User: The target is bacterial carbamate kinase.
Target sequence: MAKIVVALGGNALQSKGKVSAADQKAVAKETAEKLVEVINQGHQLVIVHGNGPQVGNILLGQHSIASEAAPAMPLDTCGAMSQGSIGYWLQQALNNAFHKNNLNDQAVAIVTQTVVDEHDPKFLTPEKPIGPFYDSEAEAVKTSNGQDYIFREDSGRGWRRVVASPSPLEIVETKAIKALTDAGVTLIVAGGGGIPVIKRADGSYQGIEAVIDKDLSAALIAKHIGADRFIILTTVAAVKLGFGTPEETSLGVASSDDISRYIDEGQFGAGSMLPKVQAAQRFVTDSGNNAVIGELSDIEAIVAGRAGTIITP
Starting binder sequence: MEKMSEEEKELLKYLKKVYRDAEKDNPVLGKPMEEYIEEIERGNFGESLEMLKKMAEKYLEYEDEAYLDN

Computed backbone of the complex, before any changes:
């Protein structure tokens, strides 16, 4: 029996252009039915997932109908709301799949807070996109309602809000997560990378507006619980070298040293694959165990060690 | 040396915007895009414009998928 942390990408949570609760529940059902294979092979599952599209949609709704009686919720609270909705969809889908497979397992979602450094340089350079595209900067700025939001033009597509994405330092609920994991509970934790908080001098926590990279949070979770394996599920079957060029090729096996070399070569995009390979590298260095980057449809083969990009110490 | 149509000039202007984002995000992709831009500006644009267009389209598709993956 191995403890396996799985980081879920957006296509495991939502199909492009399908934004209703019914559509997202249907995707969660399909995802859960595939993830049951981890349990069927005799392993323990811990799930971390993203929230980019979902938190963007929640924010849009908040700003569309805000009033004195129902003020708009800030980003960190919208992040918490996304842990509730996505966690509910995945938790129910997994418990239904366990019942269907005569498994006595139970899935539980945990509202999870992730400590960040208030002085993280990433707060000075917000680059993580959230929410919809706007036709012009002026139109985008109107949505801020006097808030000091930052918008970035994404060439050819329009203007979009960007937020800080600081590095995760600590998971507040680590003790509870480890206790439940040791008891054999299937956990859904650190949704959206976890609710970003800072730790005050008096030891209290305070929310801060950011979106934490879920792959980096998943590596931190994997470290804290002593995971045996770390699997990042994304939209590609394997990591690419020379991405987008005629020389594009798939990466089969790479050591931590190979990953450092490829990063120095500029192989990976900062808003996409770079955090995934960094998260995998951190895990293999910390644990001495392998990580895998691949796609959900290959999960059976990935768990068997026969698919995805395998990253080794 | 071929003369660019107004449609092709507008396309190049758009592709240069995509190139600037791509080179910041992914230097391995940005370098060959820059080379194609230089070739186009030297007047050898037919095949280079098509290659630049293909690379830009692949980058934008990848960015759409990366957003969902967050």
């Amino acid at each position: 029996m191995a403890k396996i942390v799985v980081a879920l990408g957006g296509n495991a949570l939502q199909s492009k252009g399908k934004v209703s609760a019914a559509d997202q529940k249907a995707v969660a059902k399909e995802t859960a039915e595939k993830l049951v294979e981890v349990i069927n092979q005799g392993h323990q599952l811990v799930i971390v997932h993203g929230n980019g599209p979902q938190v963007g949609n929640i924010l849009l709704g908040q700003h569309s109908i805000a009033s004195e009686a129902a003020p708009a919720m800030p980003l960190d609270t919208c992040g918490a709301m996304s842990q509730g909705s996505i966690g509910y969809w995945l938790q129910q889908a997994l418990n239904n799949a366990f019942h269907k497979n005569n498994l006595n397992d139970q899935a539980v979602a945990i509202v999870t807070q992730t400590v960040v450094d208030e002085h993280d340089p990433k707060f000075l350079t917000p680059e993580k996109p959230i929410g919809p595209f706007y036709d012009s900067e002026a139109e985008a700025v109107k949505t801020s309602n006097g808030q000091d939001y930052i918008f970035r033009e994404d060439s050819g597509r329009g203007w979009r809000r960007v937020v800080a994405s600081p590095s995760p330092l600590e998971i507040v609920e680590t003790k509870a997560i480890k206790a439940l994991t040791d008891a054999g509970v299937t956990l859904i934790v650190a949704g959206g990378g976890g609710i970003p908080v800072i730790k005050r001098a008096d030891g209290s926590y305070q929310g801060i507006e950011a979106v934490i990279d879920k792959d980096l949070s998943a590596a931190l979770i994997a470290k804290h619980i002593g995971a045996d394996r770390f699997i990042i599920l994304t939209t590609v079957a394997a990591v690419k070298l020379g991405f987008g060029t005629p020389e594009e090729t798939s990466l089969g096996v790479a050591s931590s040293d190979d990953i450092s070399r490829y990063i120095d070569e500029g192989q990976f995009g900062a808003g996409s694959m770079l955090p995934k390979v960094q998260a995998a590298q951190r895990f293999v260095t910390d644990s001495g165990n392998n990580a895998v980057i691949g796609e959900l449809s290959d999960i059976e083969a990935i768990v068997a060690g026969r698919a995805g990009t395998i990253i080794t110490p | 040396m071929e003369k660019m149509s107004e449609e092709e000039k507008e396309l190049l202007k758009y592709l240069k915007k995509v190139y600037r984002d791509a080179e910041k995000d992914n230097p391995v992709l940005g370098k060959p895009m820059e080379e194609y831009i230089e070739e186009i500006e030297r007047g050898n644009f037919g095949e280079s414009l098509e290659m630049l267009k293909k690379m830009a389209e692949k980058y934008l598709e990848y960015e759409d998928e990366a957003y969902l993956d967050n």
All structures here are computer models of target and binder together, and the binding outcomes are predicted from them, not measured. For the P27H + M55N + Y62W + D64Y design, which way does predicted binding move?

Expert: Down, by a large predicted margin, so the parent sequence stays as it is. In the parent, the binder's Pro27, on helix 2, rests on the target's Gly266. The other three sit on helix 3: Met55 against Thr245, Tyr62 against Phe243 with hydrogen bonds to Ser272 and the backbone of Met273, and Asp64 in salt bridges with Lys16 and Arg157. The model finds no reliable placement for the new side chains. One likely factor is that Tyr64 has no negative charge to offer those two basic residues, but four substitutions came together and none can be blamed alone.

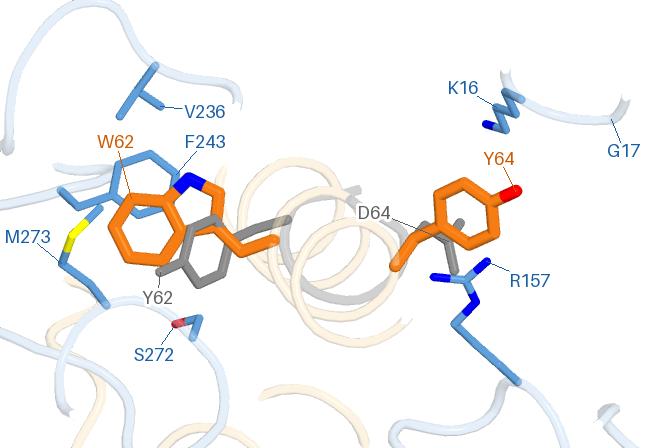
Y62W and D64Y near the target's Lys16, Arg157, Phe243 and Ser272, with the old side chains gray, the new ones orange and the target blue. These views use one predicted model apiece and draw its polar contacts as dashes; the text follows the consensus of the predictions, so the two can differ.

User: Suppose the parent sequence acquires K17Q + M55L + L68R. Which direction would binding move?

Expert: Downward, most likely, and again by a lot; the parent sequence is kept. Lys17, on helix 1, only grazes the target's Glu153, and Met55 touches Thr245. Leu68, near the end of helix 3, lies against Lys16 and Pro53 while its backbone bonds to that of Gly10. Arg68 would bring positive charge close to Lys16, a plausible source of repulsion. The variant's own pose is too uncertain to confirm that, and the three substitutions aren't separated.

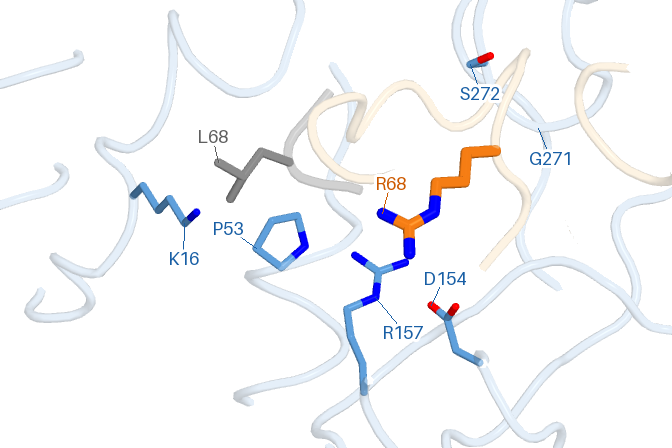
L68R, laid onto the earlier design's pose, near the target's Lys16, Pro53 and Arg157.

User: I only have budget for variants that improve binding. Does D69Q qualify?

Expert: It doesn't; predicted binding goes down, and the parent sequence is retained. Asp69, at the end of helix 3, is busy: its side chain bonds to Thr234 and the backbone of Gly10 and forms a salt bridge with Lys276, while its own backbone bonds to Lys214. Gln is both uncharged and longer, so it probably can't replace that set of contacts. Which of the two differences matters more is open, and the model gives no trustworthy new pose.

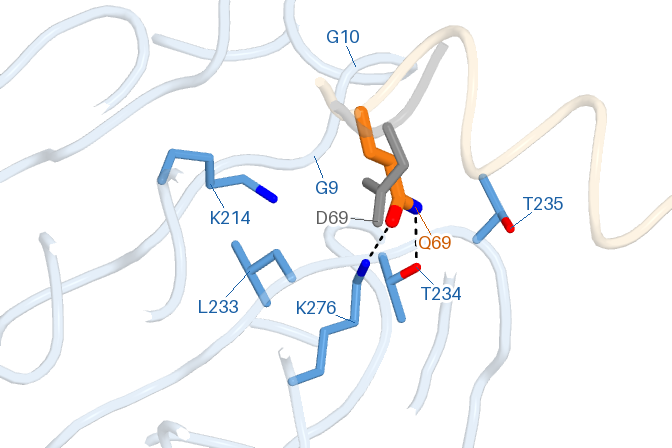
D69Q near the target's Gly10, Lys214, Thr234 and Lys276.

User: Would the Y67D design be a stronger or a weaker candidate?

Expert: Neither; it is predicted to be about equivalent, so the parent sequence keeps Tyr67. That helix 3 residue lies against the target's Pro53, Pro129 and Arg160, and its side chain bonds to the backbone of Gly131. Asp67 gives all that up for a salt bridge with Arg160. A fair inference is that the new charge pairing roughly pays for the lost aromatic surface.

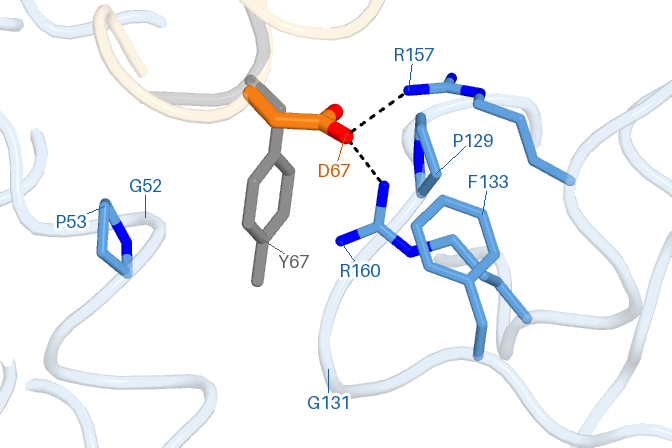
Y67D near the target's Pro53, Pro129, Gly131 and Arg160.

User: Is it correct to say that V28I + L29I + M55P + L60K outperforms the parent sequence?

Expert: Incorrect; it is predicted to underperform badly, and the parent sequence stands. On helix 2, Val28 sits against Gly266 and Gln267, and Leu29 against Gly244. On helix 3, Met55 meets Thr245 and Leu60 meets Arg157. No dependable pose emerges for the variant. Proline commonly disrupts a helix, and Lys60 would put positive charge beside Arg157, so either could contribute; the data can't divide the blame among the four.

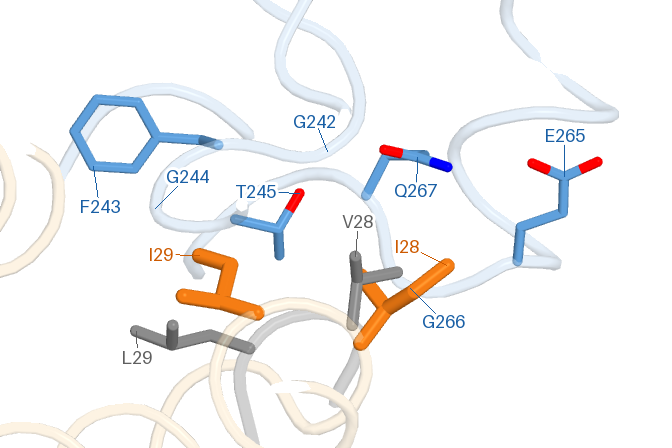
V28I and L29I near the target's Gly244, Gly266 and Gln267.

User: For V18T + E65Y + A66P, what is the direction of change?

Expert: Binding deteriorates sharply in the prediction, and the parent sequence is unchanged. Val18, on helix 1, and Glu65, on helix 3, make only marginal contact, with the target's Ser155 and Thr235 respectively. Ala66, next along helix 3, rests on Ser272. The new contacts can't be read with confidence. Proline in helix 3 is a reasonable suspect, since it tends to break helices, but it wasn't tested alone.

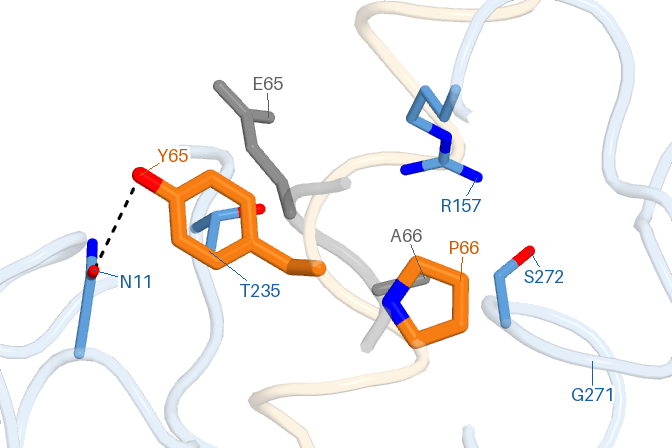
E65Y and A66P near the target's Arg157, Thr235 and Ser272.

User: If the parent sequence takes on K58N + E65Q + Y67W + L68V, where does binding go?

Expert: Downward, most likely, and far down; the parent sequence carries on. All four positions are on helix 3. Lys58 lies over Phe243 and Gly244 and forms a salt bridge with the target's Glu248. Glu65 grazes Thr235, Tyr67 covers Pro53, Pro129 and Arg160, and Leu68 touches Lys16 and Pro53. Asn58 has no charge with which to keep the Glu248 pairing, which may be part of the cost. The variant's placement is unclear, and the effects remain entangled.

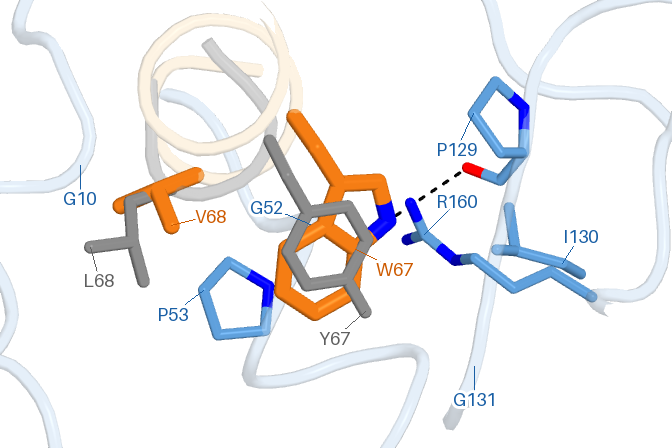
Y67W and L68V near the target's Gly10, Pro53, Pro129 and Arg160.

User: Does K17E + E63D + E65D + D69S qualify for a budget that covers only improvements?

Expert: It doesn't; predicted binding drops steeply, and the parent sequence remains. Lys17, Glu63 and Glu65 have only slight contact, with Glu153, Arg157 and Thr235 in turn, whereas Asp69 holds the network around Gly10, Thr234 and Lys276. Glu17 would face the target's Glu153 with like charge, and Ser69 is short and neutral. Both look unhelpful, though the model offers no firm pose and no way to rank them.

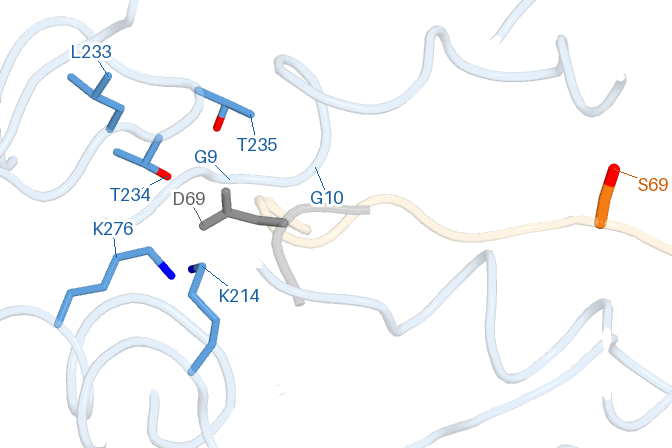
D69S, laid onto the earlier design's pose, near the target's Gly9, Lys214, Thr234 and Lys276.

User: Would E63Q make a stronger or a weaker candidate?

Expert: Stronger, by prediction, so E63Q joins the parent sequence. Position 63 is on helix 3, at the rim of the contact with the target's Arg157. Glu and Gln alike make only slight contact there, so the listed contacts don't explain the gain.

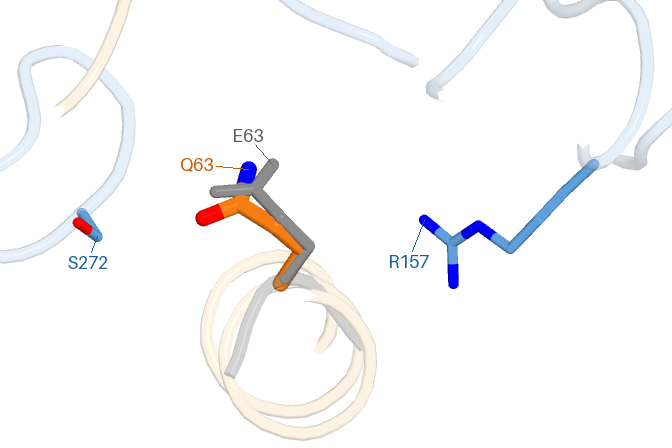
E63Q near the target's Arg157 and Ser272.

User: With E63Q in place, is it correct that P32A + Y62A + Y67D outperforms the parent sequence?

Expert: Correct; it is predicted to outperform by a wide margin, and all three substitutions are carried forward. On helix 2, Ala32 now rests on Thr245, which Pro32 only skimmed. On helix 3, Ala62 keeps Phe243 but loses Ser272, while Asp67 exchanges its contacts with Pro53, Pro129, Ile130 and Gly131 for salt bridges with Arg157 and Arg160. Elsewhere, the binder's Asn26 now touches Gly269, and the backbone of Asn70 bonds to that of Gly52. Smaller side chains at 32 and 62 may let the surfaces sit together better. Y67D alone was predicted flat in the original sequence, so it can't simply be given the credit.

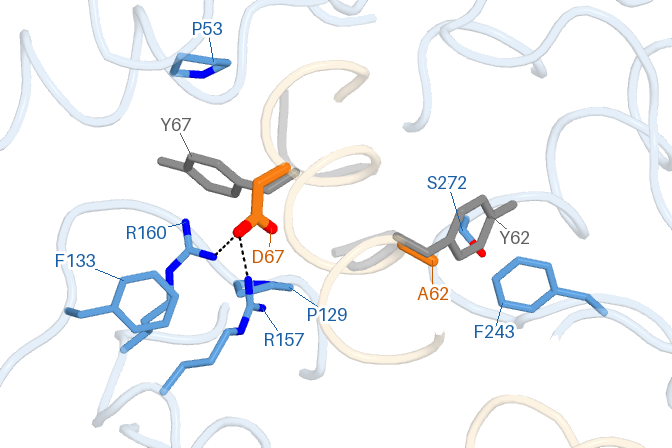
Y67D and Y62A near the target's Arg157, Arg160, Phe243 and Ser272.

User: On that new parent sequence, how does P27K + K31E + K54Y + K58R change binding?

Expert: Binding improves in the prediction, and the four substitutions are kept. Lys27 still rests on Gly266, and Glu31, also on helix 2, has no steady target contact, just like the Lys before it. On helix 3, Tyr54 just reaches Gly244, and Arg58 keeps the salt bridge with Glu248 while covering Phe243 as well as Gly244. The binder's Met51 also gains contact with Pro246. Arg58's larger side chain, with its charge preserved, may help, but the gain belongs to the group.

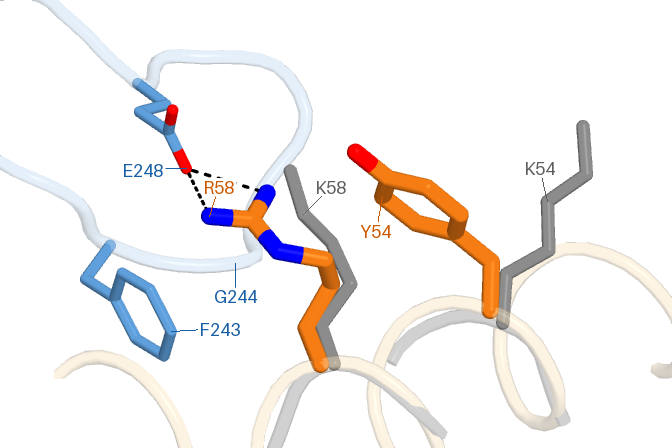
K58R and K54Y near the target's Phe243, Gly244 and Glu248.

User: Now suppose the parent sequence acquires A32S + D67Q + D69N. Which way?

Expert: Probably nowhere; predicted binding stays about flat, and the parent sequence keeps its own residues. Ser32 still touches Thr245. Gln67 replaces salt bridges to Arg157 and Arg160 with hydrogen bonds to Asp154 and Arg160, plus contact with Pro129. Asn69 loses the salt bridges with Lys214 and Lys276 and the bond to Thr234, but still bonds to Gly10's backbone. Asn is close to Asp in size, unlike the longer Gln tried earlier, so fit at 69 may count for at least as much as charge. Offsetting effects within the trio can't be excluded.

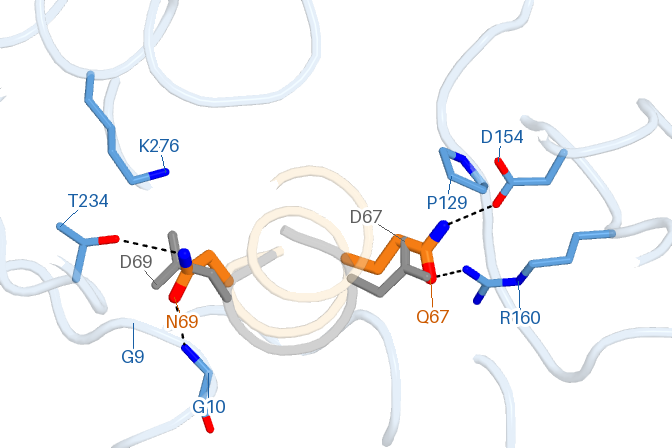
D69N and D67Q near the target's Gly10, Asp154, Arg160 and Lys276.

User: Does R58F qualify as an improvement?

Expert: It doesn't; predicted binding falls heavily, and Arg58 stays in the parent sequence. Phe58 still covers the target's Phe243 and Gly244, but the salt bridge with Glu248 is gone. As this is a lone substitution, the inference is fairly clean: aromatic surface doesn't make up for the missing positive charge.

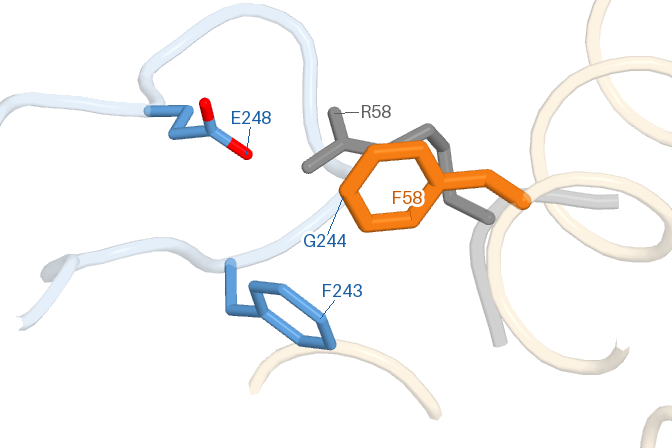
R58F near the target's Phe243, Gly244 and Glu248.

User: Would K17R + V28A + E65Y be stronger or weaker?

Expert: Weaker, by prediction, so the parent sequence is left alone. Arg17 preserves the salt bridge with Glu153, and Tyr65 still touches Thr235. Ala28 keeps its backbone bond to Gly266 and its contact with Gln267, but no longer lies against Gly266. Asp69 also loses its salt bridge with Lys214. The smaller side chain at 28 may leave the contact thinner, though the three substitutions aren't isolated.

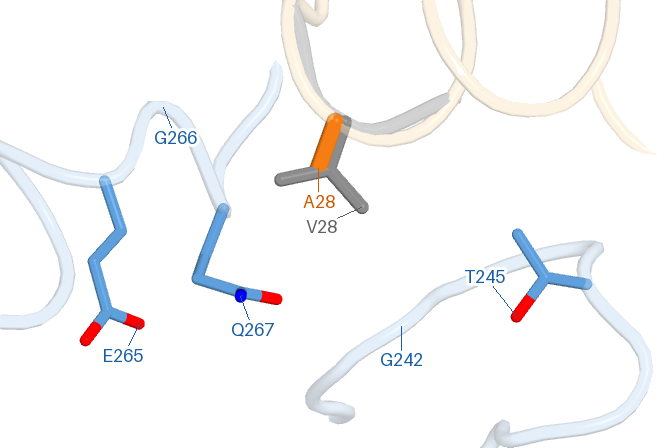
V28A near the target's Thr245, Gly266 and Gln267.

User: Which design is best overall, and what does this target want from a binder?

Expert: The best prediction belongs to the parent sequence as it now stands, with P27K + K31E + P32A + K54Y + K58R + Y62A + E63Q + Y67D. It is predicted to bind far better than the start.
Final binder sequence: MEKMSEEEKELLKYLKKVYRDAEKDNKVLGEAMEEYIEEIERGNFGESLEMLKYMAERYLEAQDEADLDN

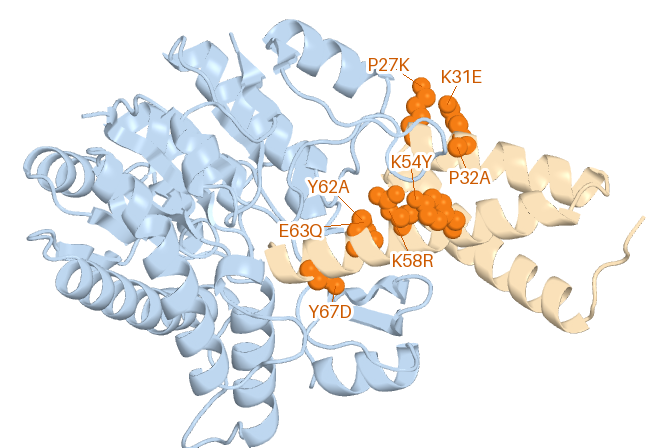
The whole final complex, with the target pale blue, the binder pale orange and the changed side chains as orange spheres.

The predictions favor matching charge along helix 3. Position 58 needs a long, positive side chain: Lys and Arg both serve beside the target's Glu248, and Phe fails on its own. Position 64 suits Asp, facing Lys16 and Arg157; its only replacement, Tyr, came in a losing group. Position 67 is more forgiving: Tyr and Asp are predicted equal in the original sequence, and Gln appears in a group that stays flat.

At 69, a compact, polar side chain the size of Asp looks best. Gln is predicted worse alone, Ser belongs to a losing group, and Asn to a flat one. At 68, Leu is the safe choice beside Gly10 and Lys16, since Arg and Val appear only in losing groups.

On helix 2, Val28 is worth keeping against Gly266 and Gln267, as both Ile and Ala came in losing groups. Small residues suit 32 and 62, near Thr245 and Phe243, although their gain was shared with Y67D. On helix 1, a positive residue at 17 can pair with Glu153.

What to avoid, then, is removing the positive charge at 58, lengthening 69, and, more tentatively, placing proline within helix 3 or positive charge at 60 or 68, near the target's own basic residues.